# Reading an antibody interface on a polyketide cyclase

The starting design is an antibody Fv, made of a VH and a VL chain, set against the C-terminal end of a polyketide cyclase from Mycobacteriaceae. Every structure and binding effect described here is computed, and none has been measured.

Target: MSNKLRSVEGSSPCSAPAETVWAVWTDPSAWPGEVIEMGSVNGDFAVGSRVGVKVKGGVKTYSTLTRVERPSIWTSVTKFPGLTLTYEHTIEPHEAGTLLTERVIMGGAFAGVAHLALRRNLRETFTAVTGYIGQLAESRLPR

Starting design: VH: QVQLQQPGSELVRPGASVKLSCKASGYDLTNKLVHWVKQRPGQGLEWIGNIYSPLNNANYNEKFKRKATLTVDTSSNTAYMELSSLTSEDSAVYFCTVGALEYWGQGTSVTVSS VL: DVVMTQTPLSLPVSLGDQASISCRSSQSLLTSNGVSYLHWYLQKPGQSPKLLIYKVSERLSGVPDRFSGSGSGTDFTLKISRVEAEDLGVYFCSQHKGKYVTFGGGTKLEIK

Predicted complex (target, then binder):
């Protein structure tokens, strides 16, 4: 029986330009507020650095940056025994602004079980987080 | 063209509440940030908080978290701030402003009789 | 909590003088793309604040070129090269890096 890749995502539009969204999303010190309780990075926001996040109502998690391509995408990975979580954060043109998407790709022996157990909660969380990051970006520059 | 219309003044008694309005024209509050700012006579500006209507998310300055409640009615294109348990320290002009604070209402002067 | 400190509190000038207003933040406003999200406002008596300069140095349309902004990180300056009567009032800086906006205490530009 082969391991299957499973994914879940959430998206939110905002009116801010991609570079403004990038500046917010790659600065964990700016994240704390009503949706994100804590954000951290152990150095520059660059491949190999560790990002910590605690979403309100969740547990603190850490991931390692694997791709940082300004202003369009950054990715990170968390590994557990039998489960690999790859997080993708994308910024795309959308109507009069940008679309923020957070997606997790689950791999390993437990990916199917993790996907079934977590997909609804993660979809809701990613939608809330991307909306919140977009709000922060919108408050920075006049439109 | 963009206008944020606020009542000119409100007289209120100590201990009461007041709900201030901010009606936008030429600017659709749907999917936009609305902020509120306090200014006492002859004094600086204090940011009270903001609200983003689609998620009904309000963020408050800690100083005002138990004083102000922010709402938006997108059907009437009007933002509201309710101030509770009024004291003389709440006598001020209250502005609404939007986005990154680029458009401002003319402010409502609230006077709390003491 | 980002505290914004403006100096001076009052700046008396003669018309035609150069004016310089300082704004200092308790924390760096610099973001990962090298941008500081600091804006300047003018509030004339009896009016609401009006945005003059955003992103440290970008003038809004209609703002005269005698206004210039500079700075990065924690230290920012607004300069007026030749003060005119219409420039009188109170100037505020504001920071927009995080979810909270905070203002400087204001600088009153007034006739000597």
């Amino acid at each position: 029986m082969s391991n299957k890749l499973r994914s879940v995502e959430g998206s939110s539009p905002c009116s801010a330009p991609a570079e403004t969204v990038w500046a917010v999303w790659t600065d964990p010190s700016a994240w704390p507020g009503e949706v994100i309780e804590m954000g951290s990075v152990n150095g520059d926001f660059a491949v190999g650095s560790r990002v910590g996040v605690k979403v309100k109502g969740g547990v603190k998690t850490y991931s390692t940056l694997t791709r940082v391509e300004r202003p369009s995408i950054w990715t990170s990975v968390t590994k557990f025994p039998g489960l690999t979580l790859t997080y993708e954060h994308t910024i795309e043109p959308h109507e009069a602004g940008t679309l923020l998407t957070e997606r997790v790709i689950m791999g390993g022996a437990f990916a199917g079980v993790a996907h079934l157990a977590l997909r609804r909660n993660l979809r809701e969380t990613f939608t809330a987080v991307t909306g919140y990051i977009g709000q922060l970006a919108e408050s920075r520059l006049p439109r | 063209q963009v206008q944020l219309q606020q009542p000119g003044s409100e007289l209120v008694r100590p201990g009461a509440s007041v709900k201030l309005s901010c009606k936008a024209s030429g600017y659709d509050l749907t999917n936009k940030l609305v902020h509120w700012v306090k200014q006492r006579p002859g004094q600086g500006l204090e940011w009270i908080g903001n609200i983003y209507s689609p998620l009904n998310n309000a963020n408050y300055n800690e100083k005002f978290k138990r004083k102000a409640t922010l709402t938006v009615d997108t059907s009437s294109n009007t933002a509201y701030m309710e101030l509770s348990s009024l004291t003389s320290e709440d006598s001020a002009v209250y502005f609404c402003t939007v986005g990154a604070l680029e458009y401002w209402g003319q402010g409502t002067s609230v006077t709390v009789s003491s | 909590d980002v505290v914004m400190t403006q100096t001076p509190l009052s700046l008396p000038v003669s018309l035609g003088d150069q004016a310089s207003i300082s704004c200092r933040s308790s924390q760096s406003l610099l973001t990962s793309n090298g941008v500081s999200y600091l804006h300047w406002y003018l509030q004339k008596p009896g009016q609401s604040p009006k945005l003059l300069i955003y992103k440290v140095s970008e003038r809004l349309s209609g703002v005269p070129d005698r206004f210039s902004g500079s700075g990065s990180g924690t230290d920012f300056t607004l300069k007026i090269s030749r003060v005119e009567a219409e420039d009188l009032g109170v100037y505020f800086c504001s920071q927009h890096k995080g979810k909270y906006v905070t203002f400087g205490g204001g600088t009153k530009l007034e006739i000597k």

Numbering runs sequentially along each chain, not by an antibody scheme. Binder residues are marked VH or VL, and unmarked residues are the target's.

VH lies along the helix from G131 to S139, with VH L55 on G131, VH Y52 on Q135, and VH L33 on E138 and S139. The loop that follows, R140 to P142, rests against VH A100, VH E102 and several VL residues, including VL Y37, VL H39 and VL Y54. To one side, VL S32 hydrogen-bonds to T26 and VL K99 lies against G33 and L136.

Each variant is built from the incumbent, the best design so far, and compared with it.

## CDR-L1 and CDR-L3

VL T31->A + VL K99->Q comes out far ahead in the prediction and becomes the incumbent. VL residue 31, in CDR-L1, only grazes the target as either threonine or alanine. In CDR-L3, the glutamine keeps the lysine's contacts with G33 and L136 and adds Y132. A neutral amide may suit this partly nonpolar patch better than a charge does. VH N57 also gains a hydrogen bond to Q135, while VL H96 loses one to the S139 backbone. This comparison alone cannot divide the credit between the replacements.

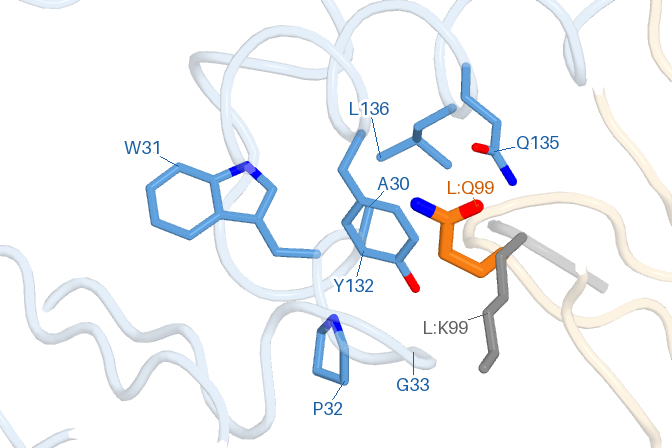
VL K99->Q near target G33, Y132 and L136, with the old side chain in gray, the new one in orange and target residues in blue. These views use one predicted model apiece and draw its polar contacts as dashes; some don't hold up in repeat predictions, and the text doesn't count them.

With VL Q99->R, predicted affinity is much lower. The arginine hydrogen-bonds to the P32 backbone but gives up the packing against G33, Y132 and L136. Its long, charged side chain probably cannot settle where glutamine does.

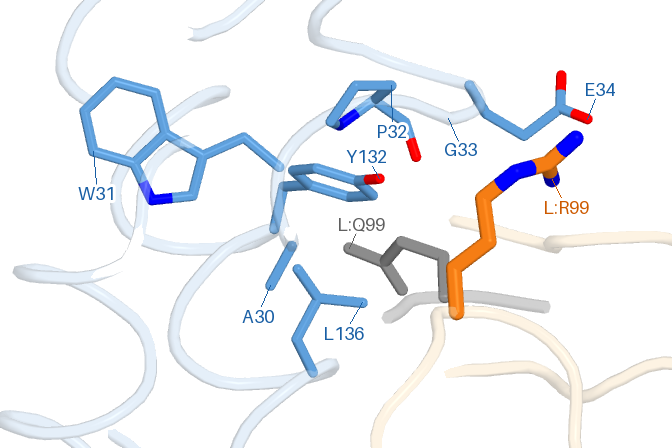
VL Q99->R shown with target P32, G33, Y132 and L136.

## CDR-H2, CDR-H3 and the VL loops

VH Y52->H is inferior by the score. The CDR-H2 tyrosine lies against both Q135 and E138, whereas histidine keeps the Q135 contact and hydrogen-bonds to E138. The larger ring's coverage of the helix may be worth more than that polar contact.

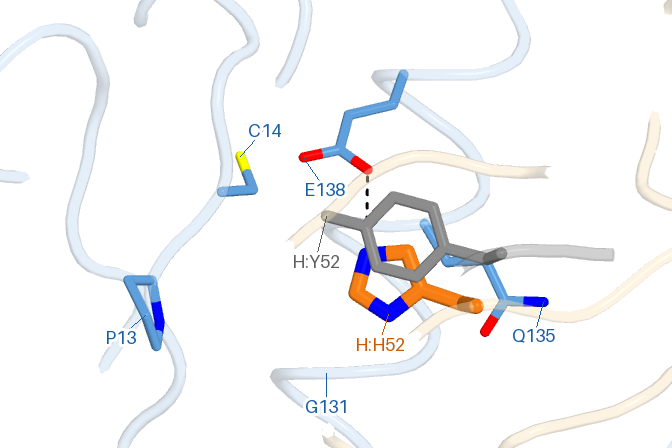
VH Y52->H beside target G131, Q135 and E138.

Computed binding goes down with VH E102->A + VL Y100->H. In CDR-H3, the glutamate only brushes R143, and the alanine sits against P142. In CDR-L3, the tyrosine rests on G33, but the histidine hardly reaches E34. VH Y52 also loses E138, and VH L55 loses G131. Reduced aromatic packing or removal of a negative charge near R143 could be responsible, and the pair does not distinguish them.

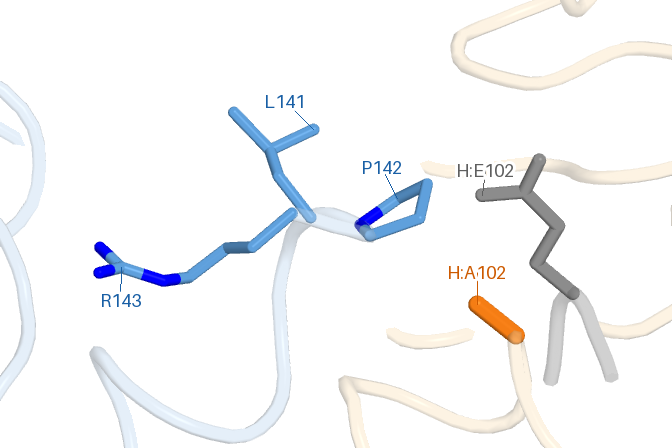
VH E102->A next to target L141, P142 and R143.

VL S32->D is expected to reduce affinity. The CDR-L1 serine hydrogen-bonds to the T26 backbone and nestles against D27. Aspartate loses both contacts and puts its negative charge close to that of D27, so repulsion is a likely cause.

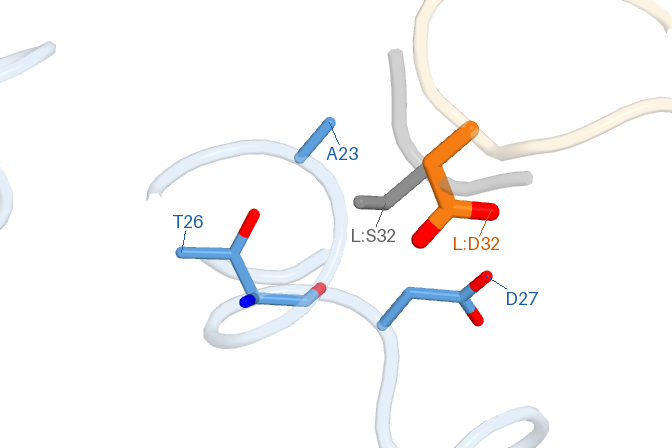
VL S32->D with target A23, T26 and D27.

VL Q99->K falls far behind in the prediction. The glutamine's fit against G33, Y132 and L136 gives way to a model with no reliable placement. Because this restores the original lysine while keeping VL A31, it shows that the glutamine matters to the incumbent. Both positively charged residues do worse here than the neutral amide.

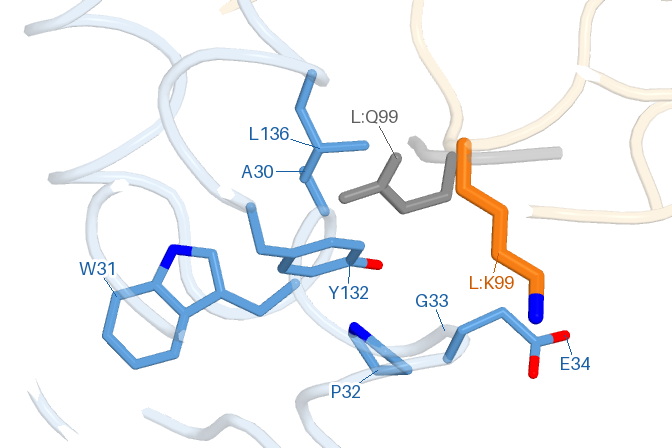
VL Q99->K near target G33, E34, Y132 and L136.

## CDR-H1 and the target helix

For VH L33->I, computed binding drops sharply. Leucine spans Q135, E138 and S139, while the isoleucine variant has no dependable binding pose. The two side chains are equal in size and similarly nonpolar, so branching nearer the backbone may spoil the fit, although no contacts are available to confirm this.

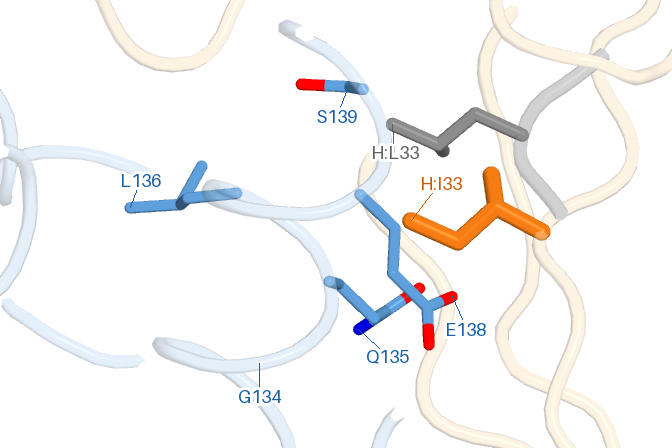
VH L33->I alongside target Q135, E138 and S139.

Predicted affinity is higher with VH N31->Q, which becomes the incumbent. The asparagine uses its backbone to hydrogen-bond to S15, while the glutamine, one carbon longer, bonds to E95. New hydrogen bonds also link VH L33 to E138, VH Y52 to P13 and VH N57 to Q135, although VL Q99 loses L136. The gain may come from the extra reach or from this wider resettling.

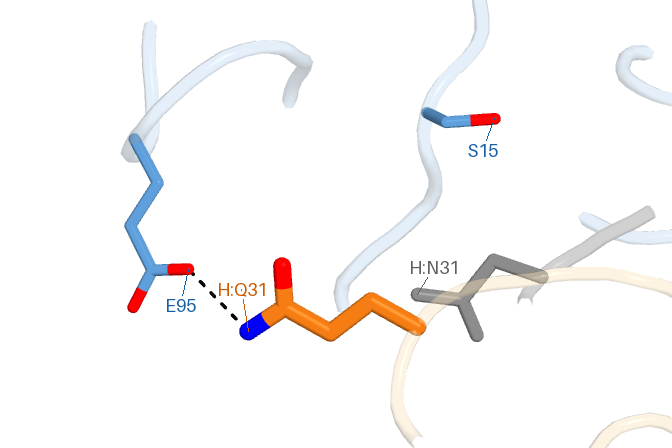
VH N31->Q with target S15 and E95.

VH L33->R + VL Y54->W is far inferior by the score. Arginine keeps only Q135 from the leucine's three helix contacts, loses the backbone hydrogen bond to E138, and forms no salt bridge with that residue. In the VL framework, tryptophan lies on P142 just as tyrosine does. The contacts cast more suspicion on the arginine, but neither replacement is tested alone.

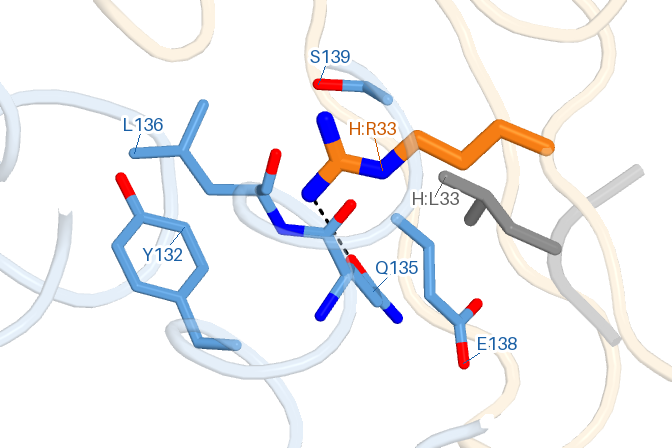
VH L33->R beside target Q135, L136, E138 and S139.

VH K32->G is expected to reduce affinity greatly. The lysine rests against S15 but also lies near the positive R143, so removing it could relieve repulsion. Yet the glycine variant cannot be placed with confidence. Lost packing or a more flexible CDR-H1 may outweigh any such relief.

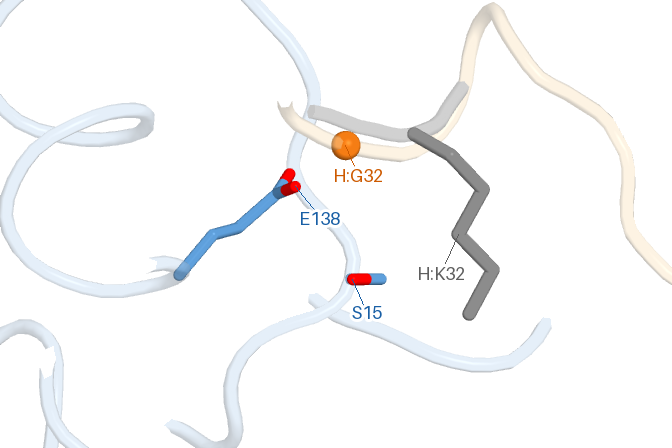
VH K32->G near target S15 and E138, with the variant overlaid on the earlier design's pose.

## CDR-H2 and CDR-H1 around Q135

VH N59->S comes out ahead in the prediction and takes over as the incumbent. Both asparagine and serine hydrogen-bond to Q135, so the shorter side chain does the same job with less bulk. Several hydrogen bonds disappear elsewhere, including the one from VH Q31 to E95, and VH Q31 returns to a backbone bond with S15. The contacts therefore do not explain the gain.

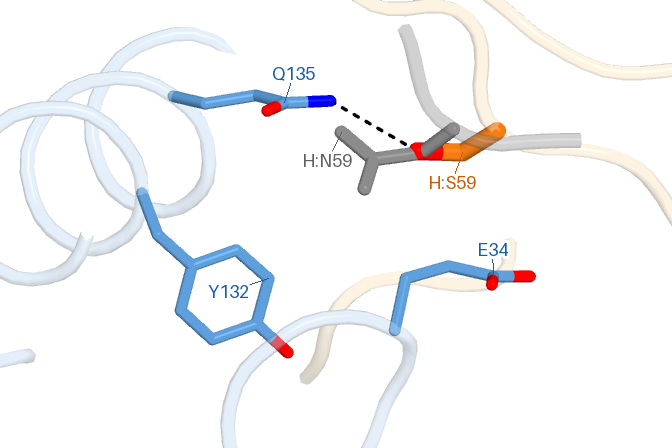
VH N59->S with target E34, Y132 and Q135.

With VH Q31->N + VH L55->Q, predicted affinity is lower. Asparagine loses the backbone bond to S15 and only skims S15, A96 and E138. At VH position 55, leucine covers G131, whereas glutamine finds no lasting contact. A helix glycine leaves a flat surface that plausibly suits a nonpolar partner. However, the variant also undoes an earlier gain at VH position 31, so either replacement could contribute.

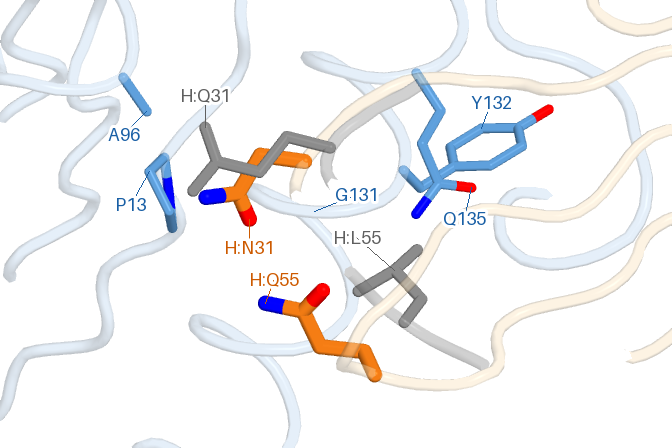
VH Q31->N + VH L55->Q shown with target P13, A96, G131 and Q135.

## The helix end and the terminal loop

Computed binding goes down steeply with VH H35->F. The histidine, at the base of CDR-H1, scarcely meets S139, while phenylalanine packs against it and VH Y52 gains a hydrogen bond to E138. These added contacts do not account for the loss. One possibility is that the smaller, polar ring supports the antibody's own structure near the VH–VL junction.

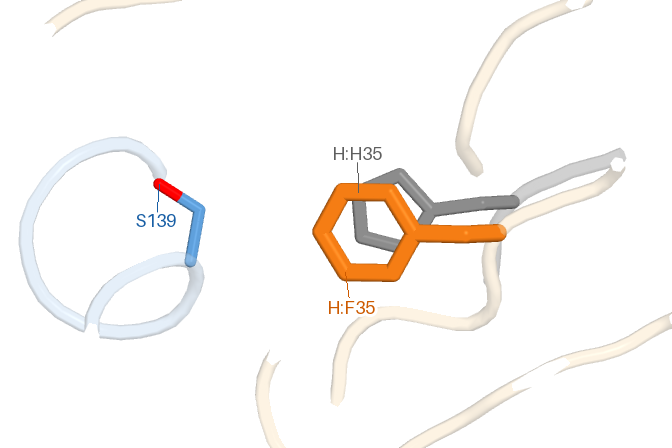
VH H35->F next to target S139.

VL Y54->V comes out behind in the prediction. The framework tyrosine lies on P142, whereas valine touches L141 instead, and VH L33 loses its contact with Q135. Aromatic rings often pack well against proline, and valine probably offers too little surface to substitute.

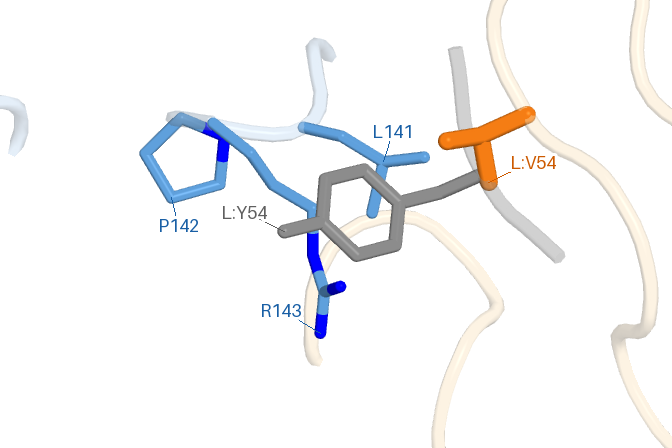
VL Y54->V beside target L141, P142 and R143.

## The interface as a whole

The best design overall carries VH N31->Q + VH N59->S + VL T31->A + VL K99->Q. Its predicted affinity is far higher than that of the starting design, and its interface is modelled with confidence.

Final design: VH: QVQLQQPGSELVRPGASVKLSCKASGYDLTQKLVHWVKQRPGQGLEWIGNIYSPLNNASYNEKFKRKATLTVDTSSNTAYMELSSLTSEDSAVYFCTVGALEYWGQGTSVTVSS VL: DVVMTQTPLSLPVSLGDQASISCRSSQSLLASNGVSYLHWYLQKPGQSPKLLIYKVSERLSGVPDRFSGSGSGTDFTLKISRVEAEDLGVYFCSQHKGQYVTFGGGTKLEIK

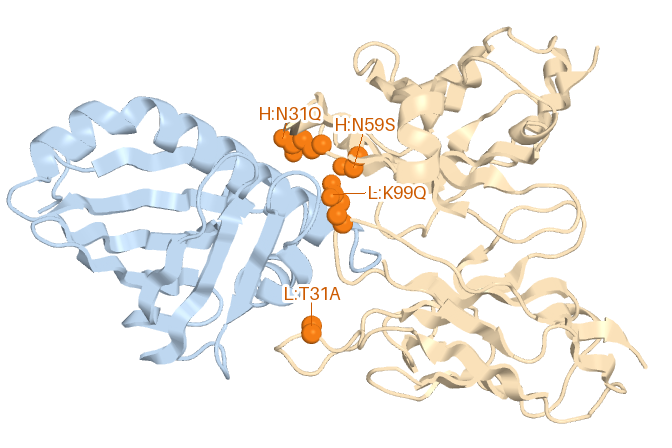
The whole final complex, with the target in pale blue, the binder in pale orange and the side chains that differ from the start as orange spheres.

Along the target helix, the predictions favor leucine at VH 33 across Q135, E138 and S139, and tyrosine at VH 52 against G134, Q135 and E138. VH L55 covers G131, while VH N50 and the small VH S59 hydrogen-bond to Q135. In CDR-H1, the preferred residues are glutamine at VH 31, lysine at VH 32 and histidine at VH 35.

On the VL side, the predictions favor neutral glutamine at VL 99, which finally contacts G33, E34, Y132 and L136, and serine at VL 32 beside T26 and D27. The benefit of VL A31 remains unresolved. The terminal loop is held by VL Y54 on P142, by packing from VH A100 and VL Y37, and by hydrogen bonds from VL H39 and VL K97 to R140.

The predictions disfavor a positive charge at VL 99, a negative charge beside D27, isoleucine at VH 33, glycine at VH 32, phenylalanine at VH 35, and smaller substitutes for the tyrosines at VH 52 and VL 54. On this surface, an added hydrogen bond or contact is not enough to signal a better design, especially when it displaces close packing.